The binder covers a mostly β-strand surface of its target, a 3D domain-containing protein from Verrucomicrobiae. Valines and a leucine form a hydrophobic patch on the strands, bordered by polar loops and a helix that contributes an arginine. The binder, a 63-residue miniprotein, lays its first two helices across this surface.

Target sequence: MSAAIGKPRDKHGMPVYAFSERQRIARTTAYTCSEDDHLIYGSKNATGTNLRYTDRVRSAAADWSFYPVGTTFRIKGLPYLYVVDDYGSALTGTGTIDIYKPNKETMNIWGRRNVEVQIVQWGSFARSVQILSDRTGYEHCRRMLANIVRQQPSLASVAKR

Starting binder sequence: MPFSEDDEEEFYSSYLTYREHGIDDLDDIYMLFEIFLKANGYDDEDEIAEYFKAFVKKYIPDA

All the structures, and all the gains, losses and neutral effects, are computational estimates rather than measurements. Each mutant is made from the best design so far, the incumbent, and compared with it.

## S14P and H21N

For S14P with H21N, predicted binding to the target is much lower. In the binder's first helix, Ser14 hydrogen-bonds to target Gln121, while His21 hydrogen-bonds to target Arg74 and rests against Val120. The mutant cannot be placed reliably, so its contacts are unknown. Proline may distort the helix, and asparagine may not fill in for the histidine ring, but the two effects cannot be separated. The starting design remains the incumbent.

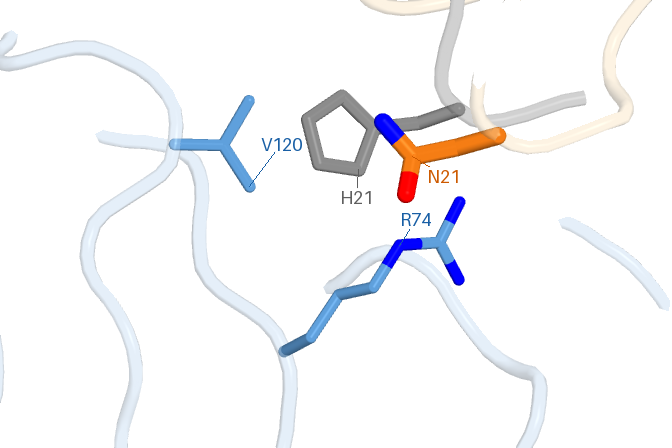
H21N beside target Arg74 and Val120, with the old side chain in gray, the new one in orange and target residues in blue. These views use one predicted model apiece and draw its polar contacts as dashes; the discussion ignores those that don't recur across predictions.

## K38Q

Incorporating K38Q is expected to reduce affinity. Binder Lys38, in the second helix, lies along target loop residues Gly48 and Thr49 and hydrogen-bonds to the Gly48 backbone. Glutamine can also donate a hydrogen bond, but it is shorter and uncharged, which may suit this loop less well. There is no dependable model of its contacts, and Lys38 stays.

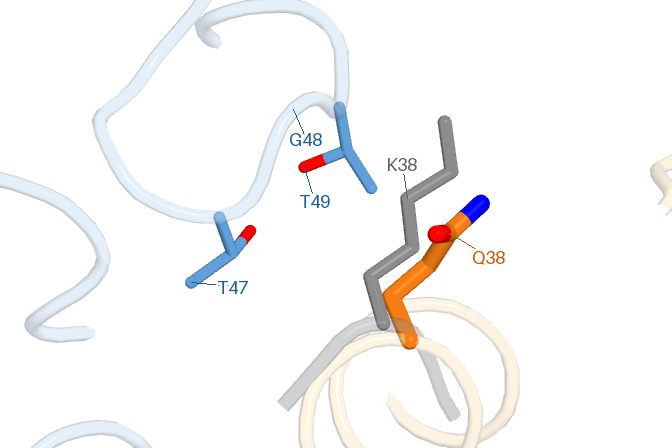
K38Q with target Thr47, Gly48 and Thr49.

## D28H and I35Y

Once D28H and I35Y are made, the binder is predicted to grip the target far more loosely than the incumbent does. Both sit in its second helix. Asp28 hydrogen-bonds to target Thr54 and touches Arg56 and Val57, while Ile35 fits against target Thr49, Val83 and Asp85. Two new rings could crowd this face, although the uncertain docking leaves that a guess and neither can be blamed individually. Both are dropped.

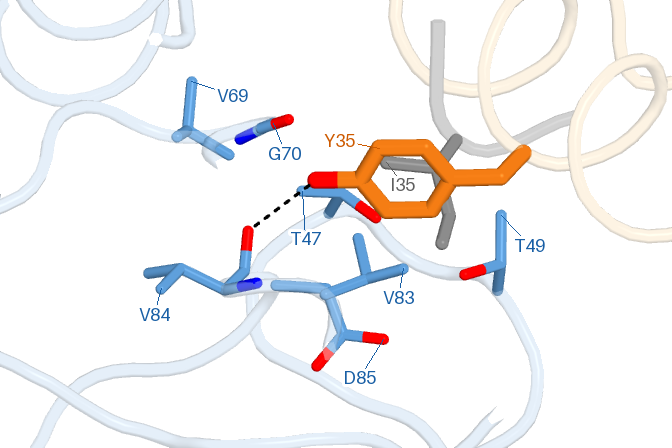
I35Y among target residues including Thr49, Val69, Val83 and Asp85.

## E34K and K38R

Compared with the incumbent, E34K with K38R produces looser computed binding. Binder Glu34, a turn before Lys38, touches target Thr49 and forms a salt bridge with Arg52. A lysine there would face a like charge, and arginine at binder position 38 would present a bulkier tip to the target loop. Either could matter, but the mutant's placement is unresolved, and neither is kept.

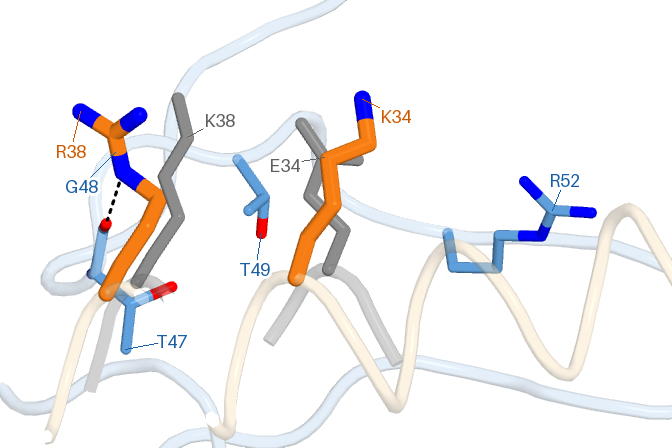
K38R and E34K with target Thr47, Gly48, Thr49 and Arg52.

## S14Q

For S14Q, predicted binding is steady. Binder Gln14 lies against target Gln121 where serine makes a hydrogen bond, and binder Thr17 now touches Gln121 too. The added packing may roughly repay the lost bond. With no clear gain, the incumbent stands.

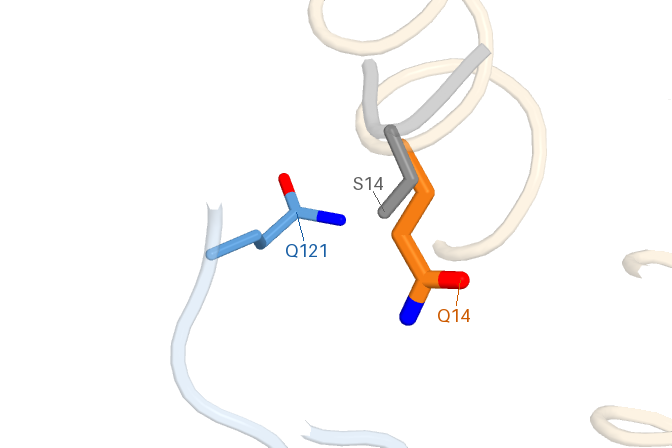
S14Q next to target Gln121.

## E34Y

Incorporating E34Y is expected to reduce affinity sharply. Tyrosine cannot form the salt bridge that binder Glu34 makes with target Arg52, and it brings a large, rigid ring to the spot beside Thr49. Bulk may matter as well as charge, but without a trustworthy complex their shares are unclear. Glu34 is retained.

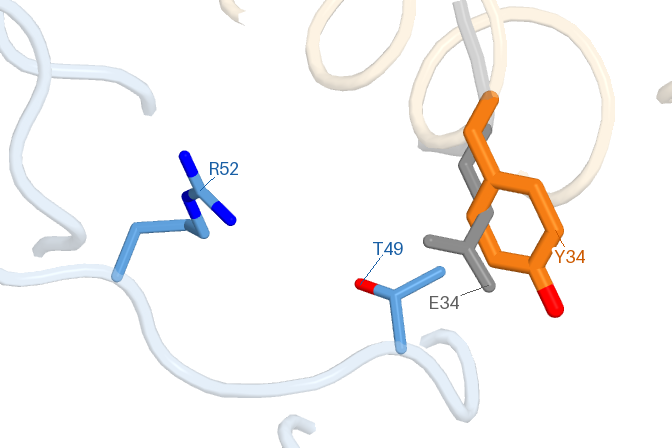
E34Y with target Thr49 and Arg52.

## N40Q

Once N40Q is made, the modelled grip is looser than the incumbent's. Binder Asn40, late in the second helix, leans on target Arg127 and hydrogen-bonds to it. Glutamine carries the same amide one carbon farther out, so the loss suggests that reach matters here. Where the longer side chain ends up is uncertain, and it is not adopted.

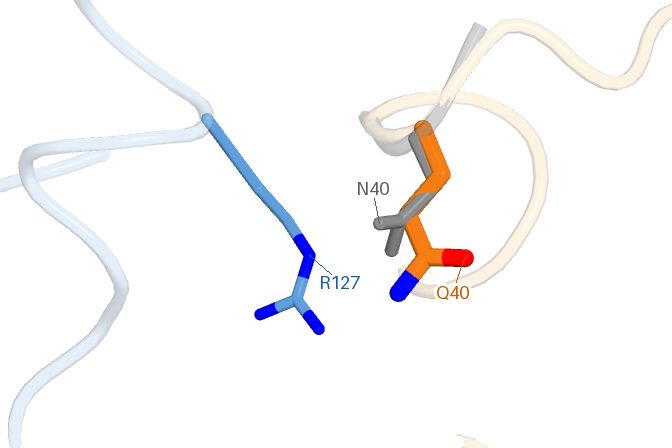
N40Q beside target Arg127.

## Y18Q

Y18Q in the binder produces looser predicted binding than the incumbent shows. Tyr18 extends from the first helix onto target Thr72 and Leu81, both on strands. A flexible, polar glutamine probably covers that surface less well than an aromatic ring, though the mutant gives no firm structure to check this against. The tyrosine stays.

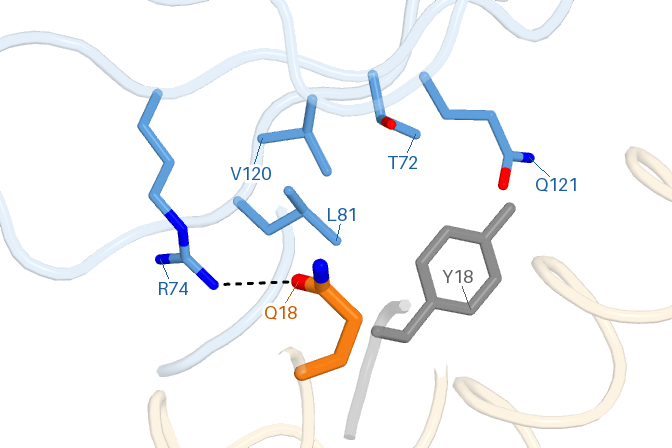
Y18Q with target Thr72, Arg74, Leu81, Val120 and Gln121.

## D28A

For D28A, computed binding is much lower. Alanine cannot make binder Asp28's side-chain hydrogen bond to target Thr54, and it offers little to set against Arg56 and Val57. No convincing bound arrangement emerges, but the likely cost is removing both kinds of contact while supplying nothing in return. The mutation is discarded.

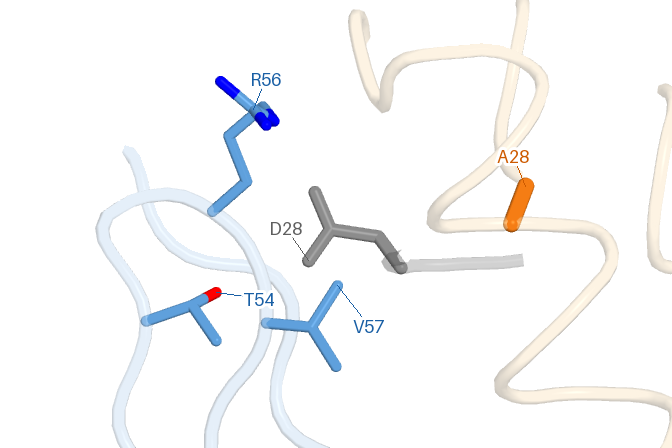
D28A laid onto the earlier design's pose, with target Thr54, Arg56 and Val57.

## F36D

Incorporating F36D is predicted to reduce affinity. Binder Phe36, in the second helix, rests against target Arg127. Aspartate might seem a natural partner for arginine, but arginine also offers a flat guanidinium group and an aliphatic stem to a ring. Losing that packing, or weakening the binder's helix, could explain the result, though the new contacts cannot be assigned. Phe36 remains.

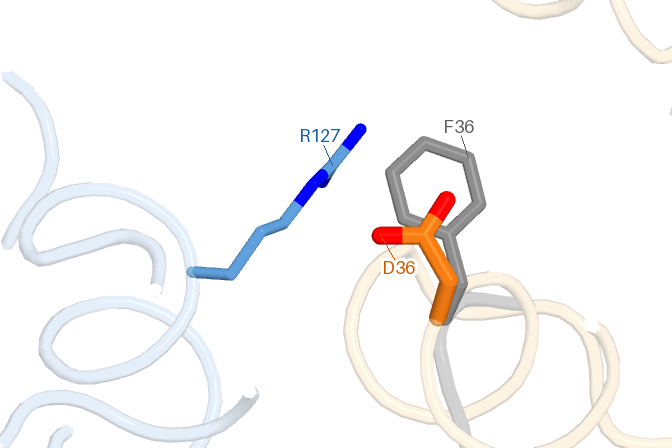
F36D next to target Arg127.

## E34D and N40I

With E34D and N40I made, the binder is expected to hold the target more loosely than the incumbent does. Aspartate keeps the charge at binder position 34 but has less reach toward target Arg52. Isoleucine removes the amide that bonds to target Arg127. The docking is too uncertain to show what replaces these contacts, and either mutation could be responsible. The pair is set aside.

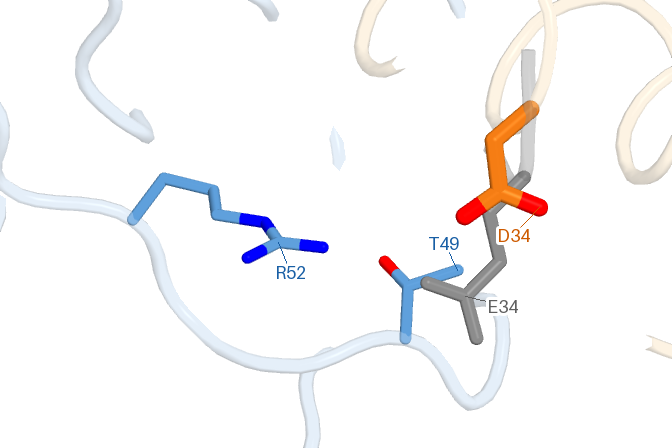
E34D with target Thr49 and Arg52.

## D28E and N40Q

Against the incumbent, D28E with N40Q produces looser modelled binding. Each lengthens a binder side chain by one carbon, potentially disturbing the hydrogen bonds to target Thr54 and Arg127, respectively. N40Q is already unfavorable alone, so this mutant, which has no well-defined placement, says little about Glu28 itself. Neither goes forward.

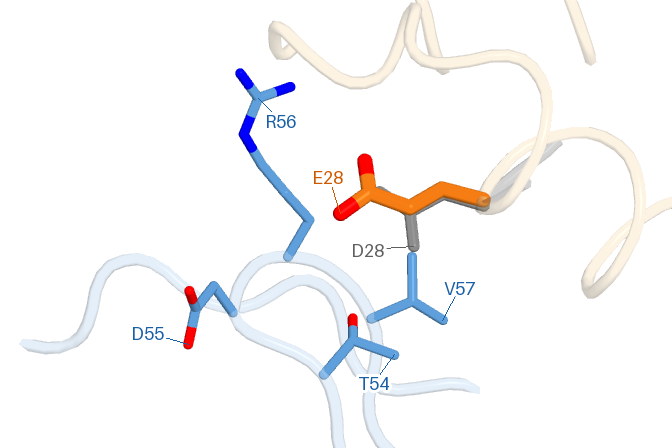
D28E with target Thr54, Asp55, Arg56 and Val57.

## D28M and E45Q

For D28M with E45Q, predicted binding is about unchanged. Binder Met28 gives up the hydrogen bond to target Thr54 but still touches Arg56 and Val57, and it reaches Leu81. Position 45, in the binder's third helix, makes no persistent target contact before or after.

Elsewhere, binder Thr17 and Tyr18 pick up target Gln121 and Val120, respectively. Binder His21 loses its backbone hydrogen bond to target Arg74, and binder Ile23 and Met31 lose touch with target Arg56 and Arg52. The contrast with alanine suggests that packing can substitute for the polar contact at position 28, although E45Q may contribute. The starting design is still the incumbent.

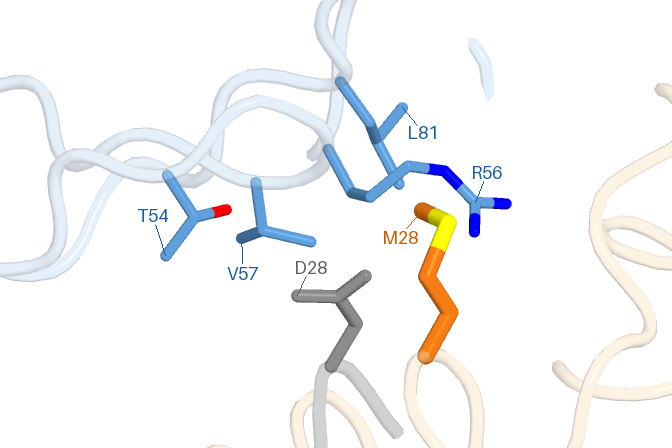
D28M with target Thr54, Arg56, Val57 and Leu81.

## M31F

Incorporating M31F is predicted to boost affinity greatly. Binder Met31, in the second helix, lies against target Arg52 and Val57. Phenylalanine keeps both contacts and adds Val83, so its broad, rigid ring probably fills the hydrophobic patch more completely. Target Arg52 also switches its salt bridge from binder Glu34 to Asp28, which indicates that the original pairing is dispensable in this setting. This mutant becomes the incumbent.

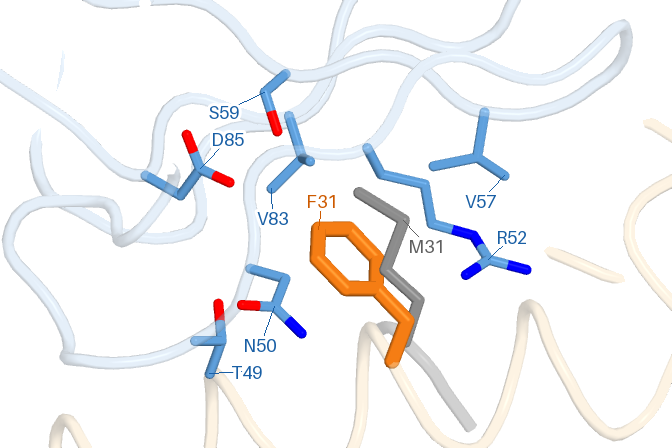
M31F among target residues including Arg52, Val57 and Val83.

## I35V and D62N

Once I35V and D62N are added, the binder is expected to grip more tightly than the M31F incumbent. In that incumbent, binder Ile35 touches target Val83 and Asp85, whereas Val35 touches Thr49 and Asp85. Binder Leu32 gains contact with target Val57, and binder Ala39 loses contact with target Arg127. Position 62, in the binder's terminal loop, has no lasting target contact in either form.

A smaller side chain may settle better one turn from Phe31, but D62N also removes a negative charge, and the gain cannot be assigned to either alone. Both are carried forward.

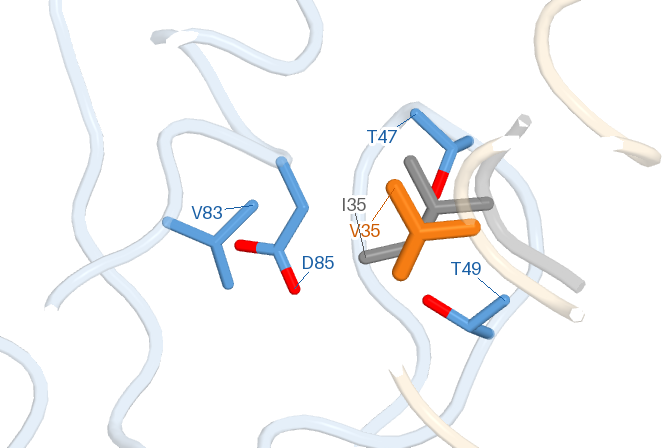
I35V with target Thr47, Thr49, Val83 and Asp85.

## K38E

Compared with the new incumbent, K38E produces far looser predicted binding. Binder Lys38 sits near target Lys44, so reversing its charge looks attractive on paper. Yet Glu38 forms no salt bridge there. It touches target Thr47 and Thr49 and loses both the packing and the backbone hydrogen bond at Gly48. Together with K38Q, this suggests that a long, positively charged donor is worth more here than relief of the repulsion. Lys38 stays.

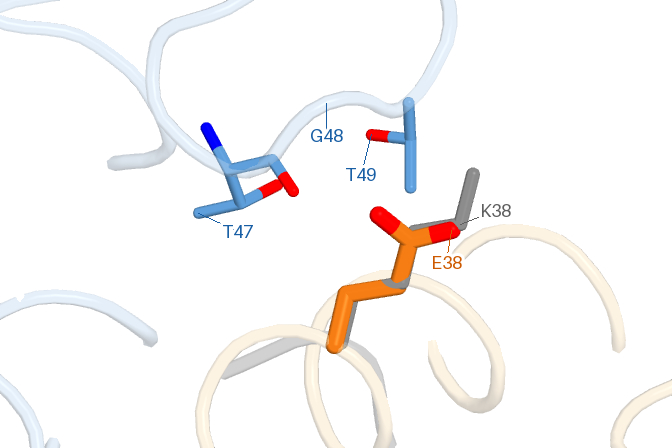
K38E beside target Thr47, Gly48 and Thr49.

## S14R

For S14R, computed binding is higher. Binder Arg14 trades serine's hydrogen bond to target Gln121 for packing against that residue, and it hydrogen-bonds to the backbone of target Gly70 and Trp122. Binder Thr17 now both touches and hydrogen-bonds to Gln121. Arginine's length and multiple donors seem to secure backbone contacts that glutamine at this position does not make. S14R joins the incumbent.

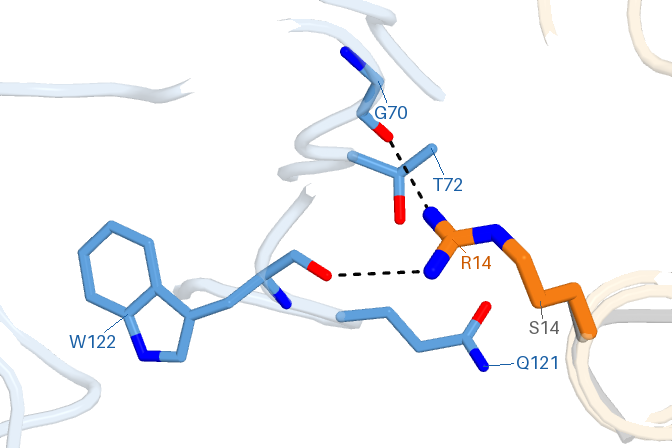
S14R with target Gly70, Thr72, Gln121 and Trp122.

## A39N

Incorporating A39N is expected to reduce affinity substantially. Binder Ala39, in the second helix, sits against target Val69, and asparagine does too, so the contacts alone do not explain the loss. A larger, polar amide may be costly to bury against valine. Alanine is kept.

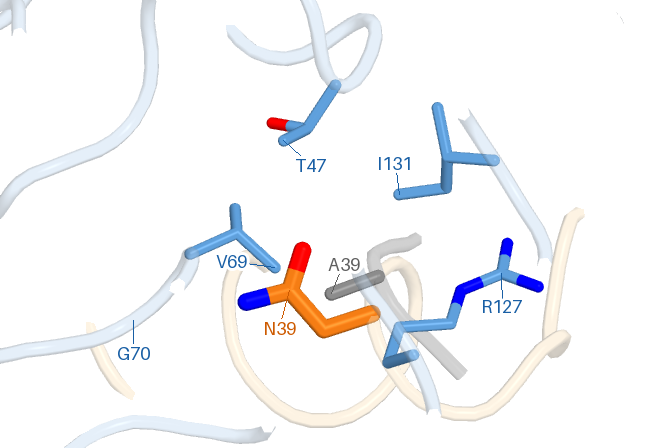
A39N with target Thr47, Val69, Gly70, Arg127 and Ile131.

## Y18A and H21M

Once Y18A and H21M are made, the predicted grip is much looser than the incumbent's. Binder Tyr18 covers target Leu81, while Ala18 makes no consistent contact. Binder His21 touches target Arg74 and Val120; Met21 keeps Arg74, exchanges Val120 for Leu81 and adds a backbone hydrogen bond to Arg56.

Binder Gly22 also bonds through its backbone to target Arg56, and binder Asp28 gains packing against target Thr54. However, binder Thr17 lets go of target Gln121, and binder Leu32 shifts from target Val83 to Leu81. Loss of the tyrosine ring would fit the Y18Q result, but H21M may share the blame. Neither is kept.

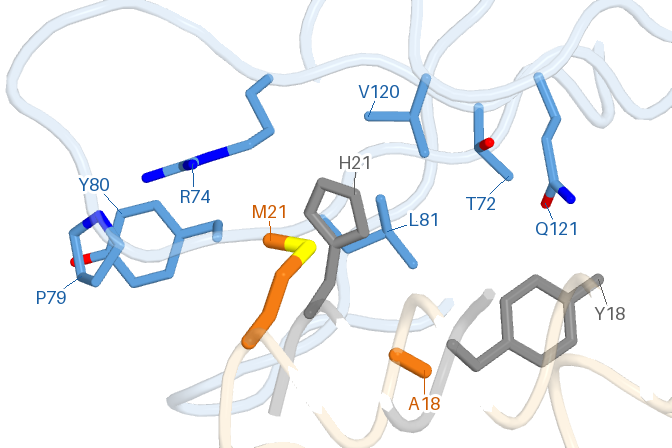
H21M and Y18A among target residues including Arg74, Leu81, Val120 and Gln121.

## The final design and its target

The best design carries S14R, M31F, I35V and D62N. It is predicted to bind far better than the starting design, and its interface is modelled with confidence.

Final binder sequence: MPFSEDDEEEFYSRYLTYREHGIDDLDDIYFLFEVFLKANGYDDEDEIAEYFKAFVKKYIPNA

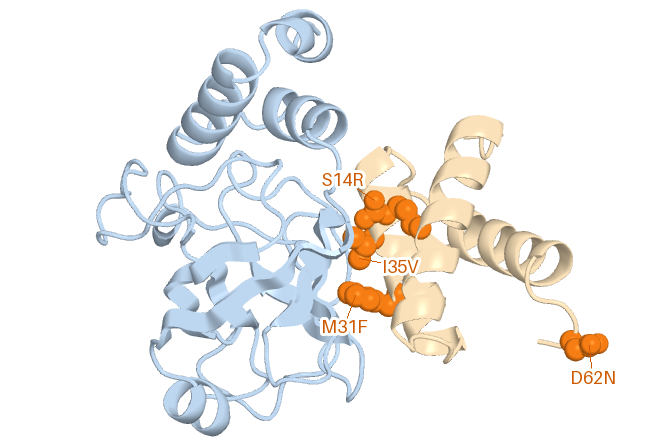
The whole final complex, with the target in pale blue, the binder in pale orange and side chains that differ from the start as orange spheres.

The predictions favor a binder that covers the target's Val57, Leu81 and Val83 with well-fitted hydrophobic side chains. Phenylalanine at binder position 31 gives the largest gain, with Tyr18, Ile23 and Leu32 completing the cover. Farther along the second helix, compact residues are favored: alanine at 39 and perhaps valine at 35, whose benefit is seen only together with D62N.

Around that patch, the predictions favor long, positively charged donors that reach the target's backbone, with binder Arg14 bonding to Gly70 and Trp122 and binder Lys38 to Gly48. Binder Asp28 pairs with target Arg52 and Thr54, although methionine is tolerated there alongside E45Q in the starting design. In the final model, binder Glu45 also forms a salt bridge with target Lys44. Binder Glu34, Phe36 and Asn40 are worth keeping, since every mutant that replaces them is predicted to bind less well. The same holds for His21, though it is never changed alone.

The predictions argue against removing the ring at binder position 18 or making position 36 acidic, and against trimming 28 to alanine. They also disfavor tyrosine at 34, an acid at 38, an amide at 39 and a longer amide at 40. Although the target offers several positive charges, adding an acid near one is not enough: the models reward side chains whose size and reach fit the local surface.